# A minibinder at the sheet edge of a BMC domain-containing protein

Target, a BMC domain-containing protein from the FCB group: MAQQALGLIETRGFVGVTEAADAAVKAAPVQVGGFEKVDGGLISIRLLGDVGAVHAAVSAAASAASAVGELVSQHVIANPHDDLVAAFELNGDAPIDTSDLNSLSVTQLRRLARETEGLGIQGREISHANREQLIQELEAAKADV

Starting binder, 65 residues: PITADDLEGDHAVMETNYGWDLNLEREEEDGITYIAVSFYKEETDLELDFLVLESEVDDSMKGYQ

Modelled complex:
């Protein structure tokens, strides 16, 4: 199995890291990591992909972050330990747990909604929905199955 | 600038000056108030999700209007 590399971009504030993520995905075929808990105003994103893709994406990301905000650090781990890769949250074909939607965070609900076919909302509608709307739409899709 | 005051209640949705759709939703965990911050860009279908302490939102949003 081909080993994937991990890229990390850290900024102070959201402007840098969001523009870095946009530049990264446009520069190379990488996946941006899922959920991040912010600590002390230092914000990070993680990139996963082939080592060449991650190097290109991190380079583009760091340049974009520096242009608009405060880049704190950038790193590429060419051969990360399996535990580090497993900690990276990847969107996949994981089973949908629709039996306890009220136990999910709004972030989990939104990601589930984006992965659910036949949902009554999509794209920007999902990004604009609050927790209650996400649960209602997911329950409606569940009832139709 | 985008601040915690933009959440008049538990939820706010807005578009940033960099073209991201921003969704802010207040969540409480173990007596601590967090803001679930979600950025979405339709052009790339890219979503970025963060959890921020309520007290840290204003500093974290500097540069957005």
């Amino acid at each position: 199995m081909a080993q994937q590399a991990l890229g990390l971009i850290e900024t102070r504030g959201f402007v840098g890291v969001t523009e870095a993520a946009d530049a990264a995905v446009k520069a190379a075929p990488v996946q941006v990591g899922g959920f991040e808990k912010v600590d002390g105003g230092l914000i990070s994103i993680r990139l996963l992909g082939d080592v060449g893709a991650v190097h290109a994406a991190v380079s583009a990301a760091a340049s974009a972050a520096s242009a608009v905000g405060e880049l704190v650090s950038q790193h590429v781990i060419a051969n990360p330990h399996d535990d580090l890769v497993a900690a990276f949250e990847l969107n996949g074909d994981a089973p949908i747990d629709t039996s306890d939607l009220n136990s999910l965070s709004v972030t989990q609900l939104r990601r589930l909604a984006r992965e659910t076919e036949g949902l009554g909302i999509q794209g920007r509608e999902i990004s604009h929905a609050n927790r209650e709307q996400l649960i209602q739409e997911l329950e409606a899709a569940k009832a139709d199955v | 600038p985008i601040t915690a005051d933009d959440l008049e209640g538990d939820h706010a949705v807005m578009e940033t000056n960099y073209g991201w759709d921003l969704n802010l939703e207040r969540e409480e965990e173990d007596g601590i108030t967090y803001i679930a911050v979600s950025f979405y860009k339709e052009e790339t279908d890219l979503e970025l999700d963060f959890l921020v302490l309520e007290s840290e939102v204003d500093d974290s949003m500097k540069g957005y209007q």

The binder's fourth strand paired with the target's backbone at Glu36 and Val38. Alongside lay a largely hydrophobic target surface of Phe14, Thr18, Ala21 and Val32, edged by Glu19, Asp22 and Lys26. A second, arginine-rich patch of the target ran from Val106 to Arg131.

All structures and outcomes here were predicted computationally, and none was tested by experiment. Each design was made from the working design, the best at that point, and compared with it. Substituted residues belong to the binder, and the partners they touched to the target.

## Around the hydrophobic surface

The first design was Y18K+A36W. Loop residue Tyr18 had rested against target Val15, Glu19 and Val68, while Ala36 in strand 3 grazed Val106 and Thr107. The variant was predicted to bind about as avidly as the start and was set aside. Trp36 reached Phe35 and Ser105 through Thr107, but Lys18 lost Val68, so gains and losses may have cancelled.

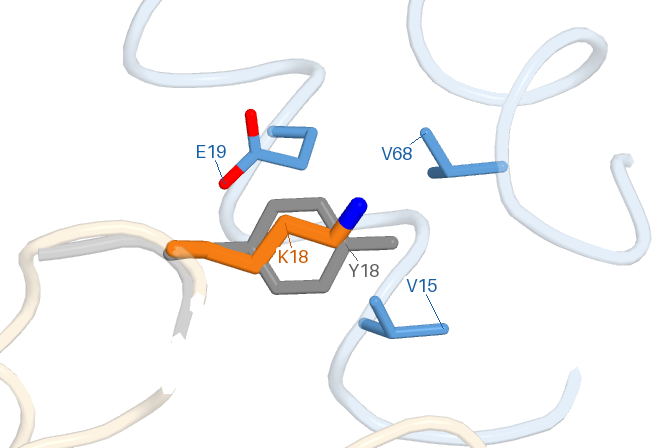
Y18K, with the old side chain gray, the new one orange, and target Val15, Glu19 and Val68 blue. Throughout, dashed lines are the polar contacts of just the one model drawn; the text counts only contacts that most of the models share.

F39Y+S60D changed Phe39, which lay on target Phe14 and Thr18, and helix residue Ser60, whose backbone bonded to Phe14. It was modelled as an equivalent binder. Those contacts survived and Asp60 gained a salt bridge to Lys37, perhaps offset by binder Asp49 losing its bonds to Glu36 and Arg111.

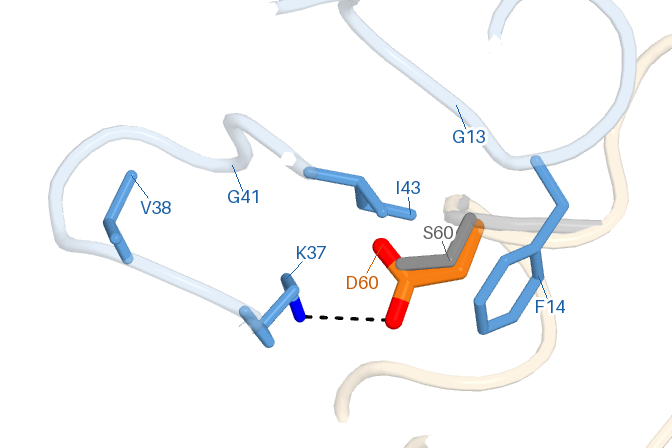
S60D beside target Phe14, Lys37 and Ile43.

In V37I+D45N+L48F+K62L, Val37 had touched target Phe14, and Leu48 in strand 4 had met Thr18, Ala21 and Val32. Asp45 had no steady partner, and Lys62 skimmed Val15. For predicted binding the set was detrimental, and it was dropped. Phe48 traded Thr18 for Phe35, and binder Asp49 lost its backbone bond to Glu36. The ring may have been too bulky, though it was never tried alone.

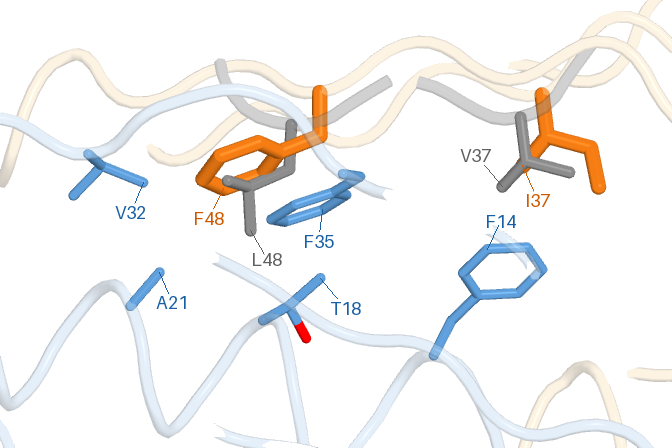
L48F and V37I among target Phe14, Thr18, Ala21, Val32 and Phe35.

## The rim and the arginine-rich patch

H11T replaced a strand 1 histidine that leaned on target Asn130. This binder was expected to bind as avidly as the working design. Thr11 touched Val106 instead, suggesting that the histidine's contact was dispensable.

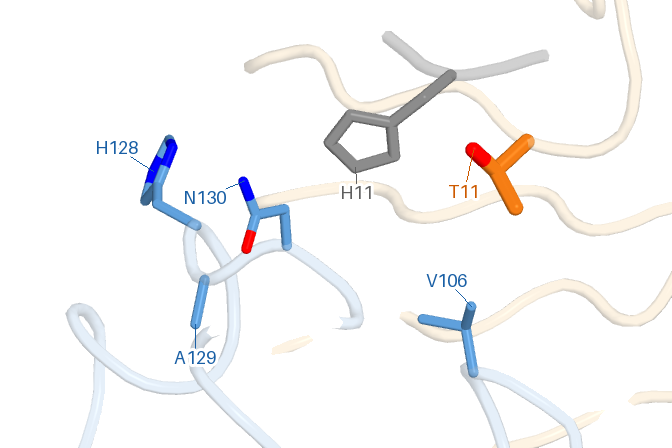
H11T near target Val106, His128, Ala129 and Asn130.

Next came E15V+Y18N+N23D+E56D. Glu15 had brushed target Arg124, and Tyr18 had covered Val15, Glu19 and Val68. Asn23 had bonded to the backbone of Ser127 and Ala129, and Glu56 to that of Gly40. The prediction was an equivalent binder. Asn18 hydrogen-bonded to Thr18 and Glu19, and Asp23 paired with Arg110, apparently exchanging old contacts for others of similar worth.

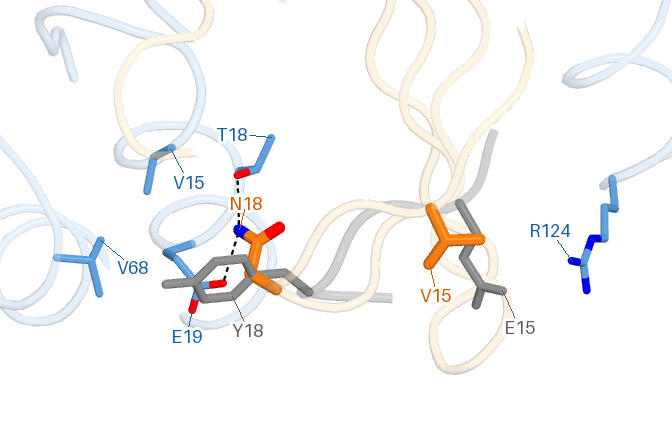
Y18N and E15V with target Val15, Thr18, Glu19, Val68 and Arg124.

D21I+E47D altered two salt-bridging residues, Asp21 at target Arg124 and Glu47 at Arg114. The computed effect on binding was neutral. Asp47 kept its bridge, while Ile21 lay against Arg124 and Ser127, where packing may have compensated for the missing charge.

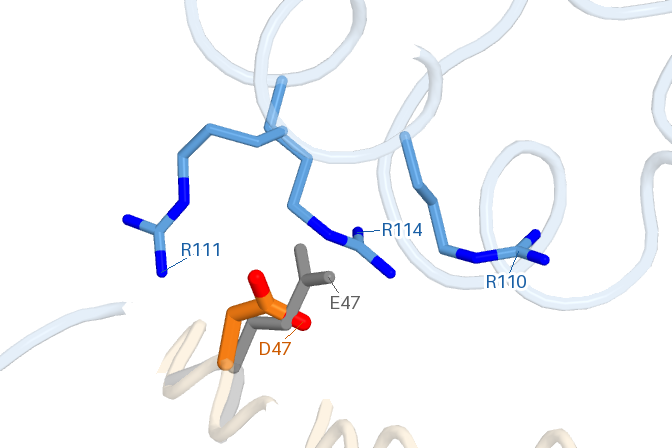
E47D facing target Arg110, Arg111 and Arg114.

E42K+Y64F changed two loop residues. Glu42 had paired with target Arg124, and Tyr64 had touched Phe14 and Val15 while hydrogen-bonding to Thr18. Predicted binding matched the working design's. Lys42 put a positive charge near Arg124, and Phe64 kept the packing without the hydrogen bond, so neither polar interaction seemed essential.

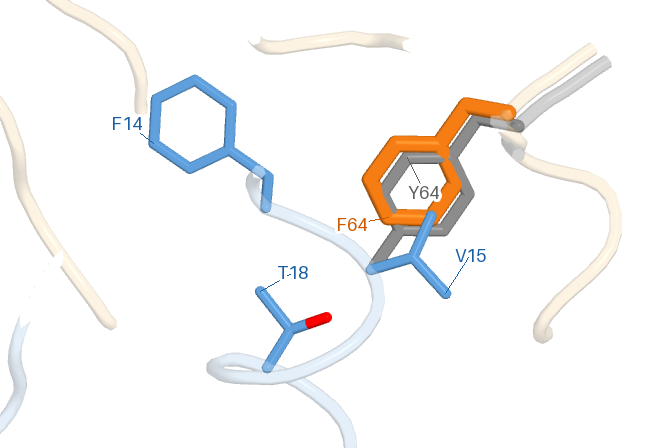
Y64F beside target Phe14, Val15 and Thr18.

In H11Y+Y18K+E27V+E56D, His11 had met target Asn130, and Tyr18 the patch around Glu19. Glu27 and Glu56 had bonded to the backbone of Val106 and Gly40, respectively. The modelled binder proved equivalent. Both bonds disappeared, possibly balanced by Tyr11 bonding to the His128 backbone and covering Ala129 and Asn130.

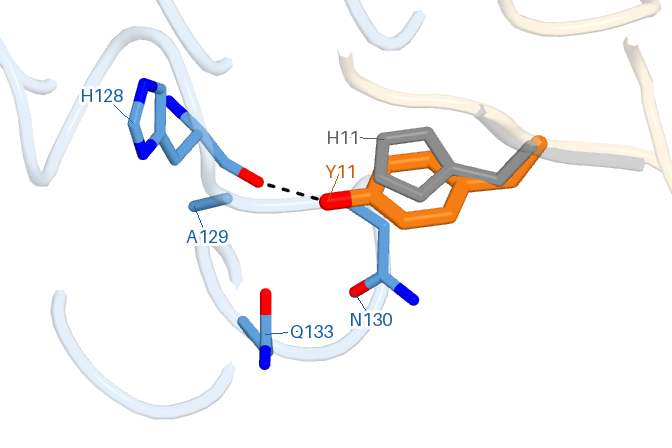
H11Y with target His128, Ala129, Asn130 and Gln133.

## The sheet edge and the glycine loop

E25Y+E56L removed two glutamates. Glu25 in strand 2 had spanned target Val106, Asn130 and Arg131, bonding to the Arg131 backbone, and Glu56 had bonded to Gly40. The pair was neutral for predicted binding. Tyr25 still reached Val106 and Arg131, and Leu56 lay along Val38, Asp39 and Gly40, so packing plausibly stood in for hydrogen bonds.

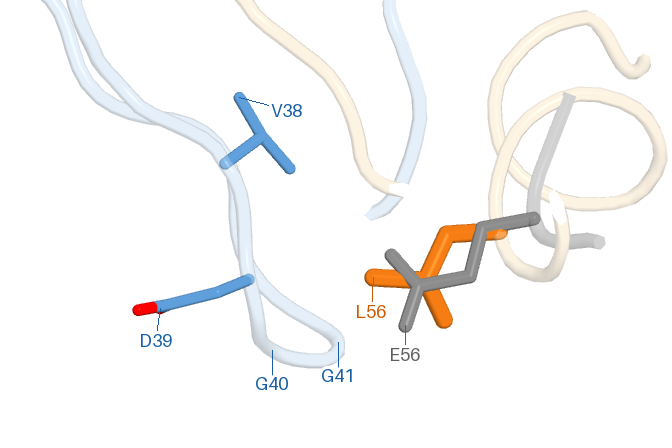
E56L along target Val38, Asp39, Gly40 and Gly41.

E15Q+D49E changed Glu15, at the fringe of target Arg124, and Asp49, which touched Phe35 and Thr107, paired with the Glu36 backbone and bridged to Arg111. The variant was expected to bind about as well as before. Glu49 lost the salt bridge but kept the packing and strand pairing, which probably mattered more.

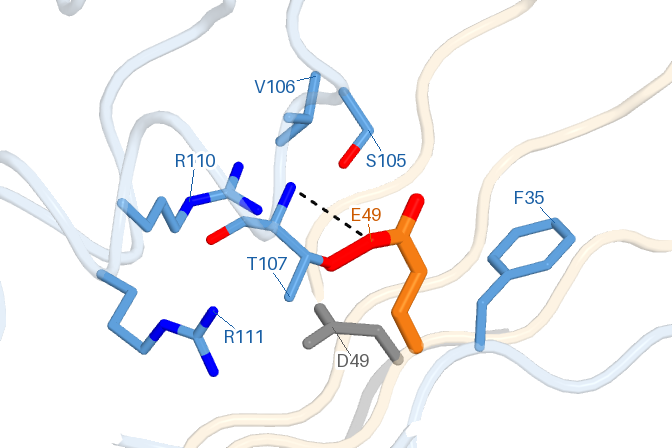
D49E among target Phe35, Thr107, Arg110 and Arg111.

Y34Q+E56S replaced Tyr34, which lay against target Lys37, and Glu56 at Gly40. Again an equivalent binder was predicted, leaving the start as the working design. Both new side chains made only glancing contact, and binder Asp49 lost its bond to Glu36. The contacts did not explain why this cost so little.

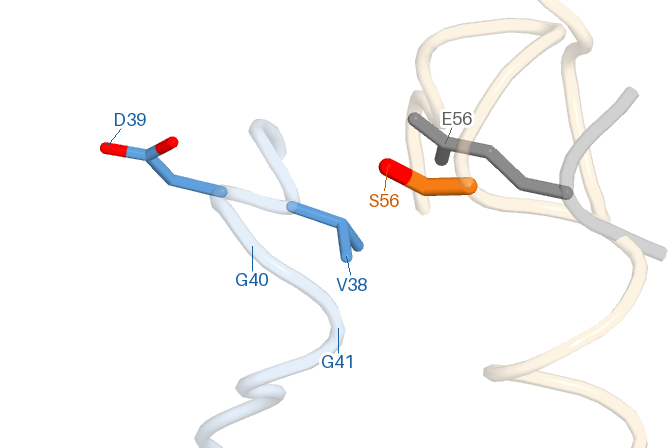
E56S near target Val38, Asp39, Gly40 and Gly41.

## Along the target helix from Phe14 to Lys26

Y64Q removed the ring that sat on target Phe14 and Val15, along with its hydroxyl bond to Thr18. For predicted binding this was beneficial, and it became the working design. Gln64 retained only Val15, so the contacts offered no explanation. Since phenylalanine had brought no gain alongside E42K, shedding the ring may have mattered more than shedding the hydroxyl.

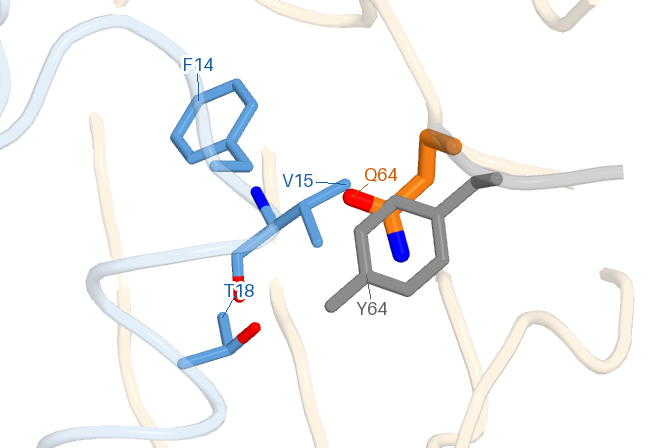
Y64Q beside target Phe14, Val15 and Thr18.

V13A+Y18R+T44R+E56F followed. Val13 had touched target His128, Tyr18 had met Glu19 and Val68, loop residue Thr44 had lain on Val25 and Lys26, and Glu56 had bonded to Gly40. This binder was predicted to bind more avidly, and all four substitutions were carried forward. Arg44 formed a salt bridge with Asp22 despite nearby Lys26, Arg18 sat against Glu19, and Phe56 covered Asp39 and Gly40. Matching the helix's acidic residues may have helped, but no substitution was isolated.

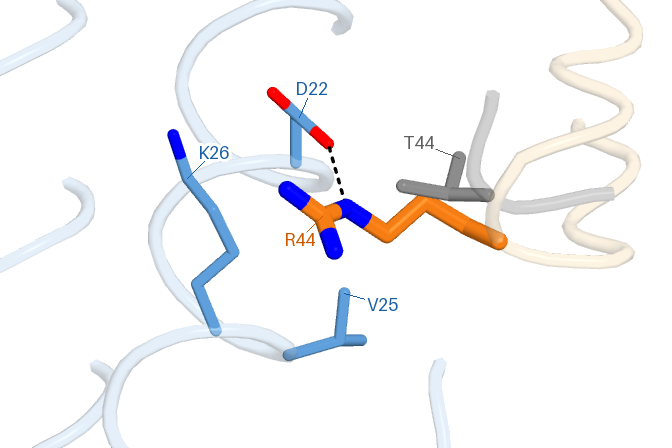
T44R with target Asp22, Val25 and Lys26.

In A13S+M14V+R18Y+S60L, Ala13 and, faintly, Met14 had touched target His128, Arg18 had met Glu19 and Val68, and Ser60 had held Phe14. The model gave an inferior binder, which was not kept. Leu60 added Gly41 and Ile43, but Tyr18 reached only Glu19. Binder Asp21 also let go of His128, and binder Glu27 lost a salt bridge to Arg131. These scattered losses may have outweighed the added packing.

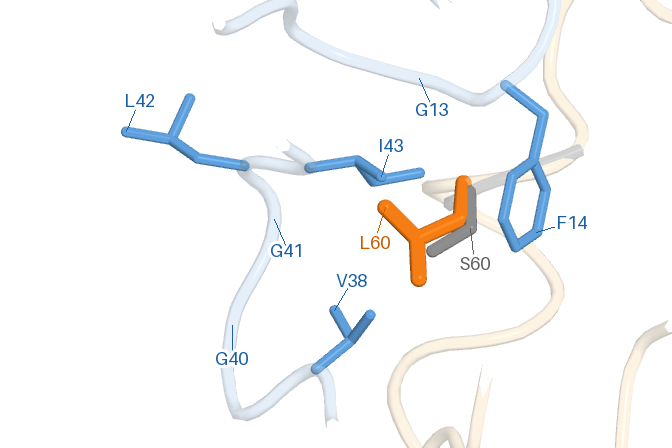
S60L among target Phe14, Val38, Gly41 and Ile43.

## The binder's first two strands and the periphery

M14R alone changed the strand 1 methionine that grazed target His128. It was neutral for computed binding and was left out. Arg14 hardly engaged His128 either, as might be expected on the margin of the interface.

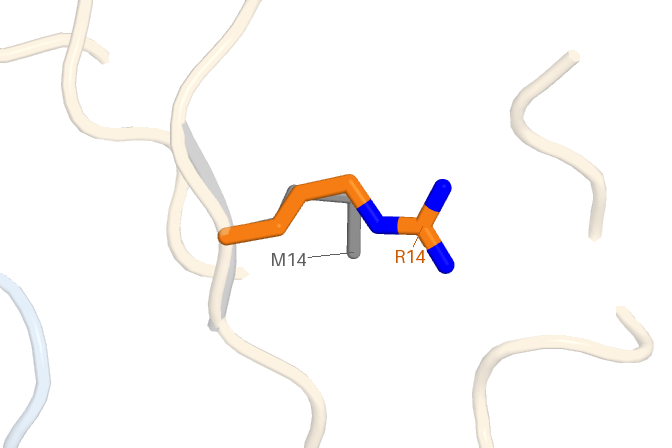
M14R, with no target residue close enough to be drawn.

R18K+E25R+Y40W+L46Y involved both surfaces. Arg18 had touched target Glu19 and Val68, and Glu25 had spanned Val106, Asn130 and Arg131. Tyr40 had lain against Arg114, Gly123 and Ser127, and Leu46 against Ala21 and Val32. The variant was predicted to bind far less avidly and was discarded. Arg25 kept only Val106, Lys18 lost Val68, and binder Trp20 lost its bond to Glu19. A positive charge facing the arginine-rich patch was a plausible cause, though the larger rings could have contributed.

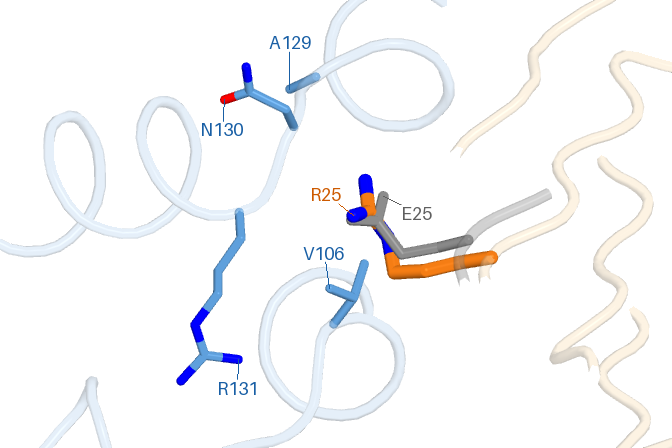
E25R near target Val106, Ala129, Asn130 and Arg131.

A4V+F56Q changed Ala4, which had no lasting target contact, and Phe56, which covered Asp39 and Gly40. The prediction was a superior binder, and it became the working design. Val4 also lacked a steady partner, while Gln56 hydrogen-bonded to the Gly40 backbone. An amide can make that bond without bringing negative charge near target Asp39, although a contribution from Val4 could not be excluded.

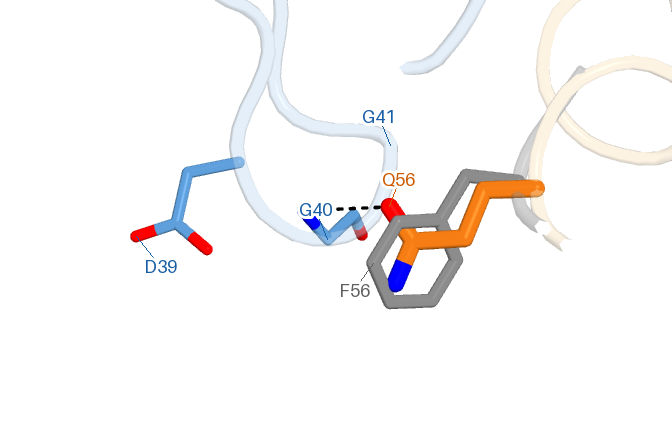
F56Q beside target Asp39, Gly40 and Gly41.

E25D shortened the glutamate that spanned target Val106, Asn130 and Arg131. This was detrimental to predicted binding, so Glu25 stayed. Asp25 kept Val106 and gained a salt bridge to Arg110, but lost Asn130 and Arg131. Reach seemed to matter more than charge, since the tolerated tyrosine had also touched Arg131, whereas arginine had not.

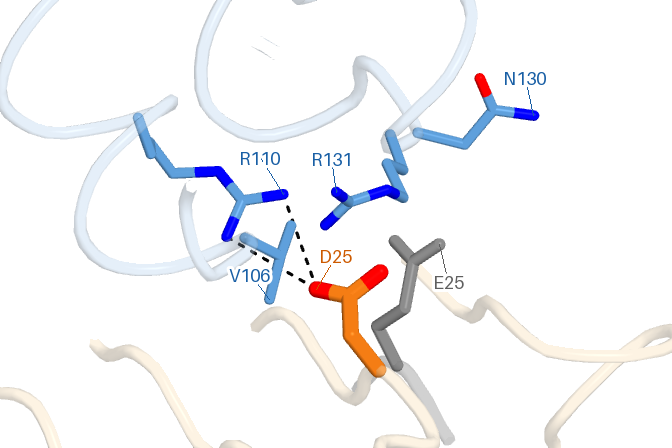
E25D with target Val106, Arg110, Asn130 and Arg131.

H11S+W20K replaced His11, against target Asn130, and Trp20 in strand 2, which lay on Thr18 and hydrogen-bonded to Glu19. This binder was expected to bind far less avidly and was rejected. It could not be placed reliably on the target, so no new contacts could be read. Because position 11 had tolerated threonine and tyrosine, losing the tryptophan was the likelier cause.

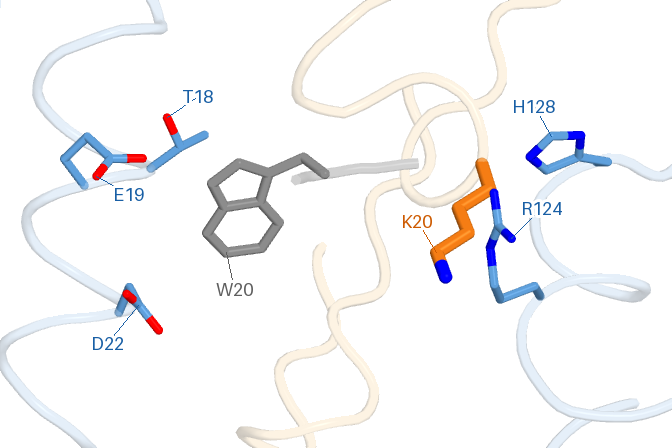
W20K laid onto the working design's pose, near target Thr18, Glu19, Asp22, Arg124 and His128.

## The whole interface

The best design carried A4V+V13A+Y18R+T44R+E56Q+Y64Q. It had a confidently modelled interface and was predicted to bind far better than the start.

Final binder: PITVDDLEGDHAAMETNRGWDLNLEREEEDGITYIAVSFYKEERDLELDFLVLESQVDDSMKGQQ

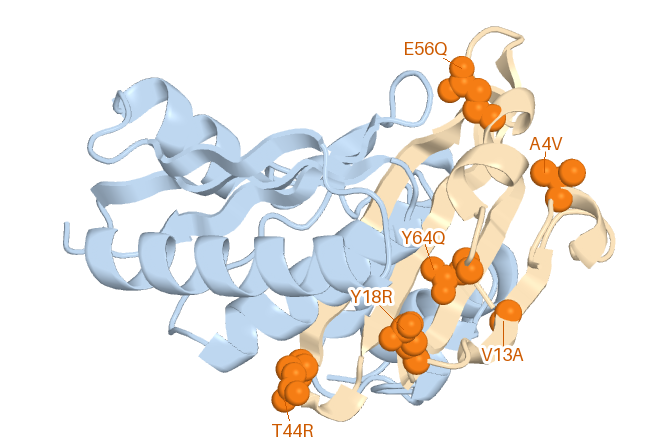
The final complex, with the target pale blue, the binder pale orange and side chains that differ from the start as orange spheres.

The predictions favored a binder that paired Asp49 and Leu51 with the target's sheet edge and covered the adjoining hydrophobic surface with Val37, Phe39, Leu46, Leu48, Phe50, Val52 and Met61, although several of these were never varied. Binder Trp20 appeared to anchor the target helix through both its ring and its hydrogen bond. Against the arginine-rich patch, the best design kept Tyr40 and the acidic Asp21, Glu25, Glu27, Glu47 and Asp49. Several individual salt bridges were expendable, but position 25 seemed to need a side chain that reached target Arg131.

Around the rim, the predictions favored glutamine at binder position 64 and, with less certainty because they arrived in combinations, glutamine at 56 and arginines at 18 and 44 facing target Glu19 and Asp22. They disfavored shortening Glu25, along with combinations that reversed its charge, replaced Trp20 or put aromatic rings at 46 or 48. Additional contacts alone were a poor guide to better predicted binding.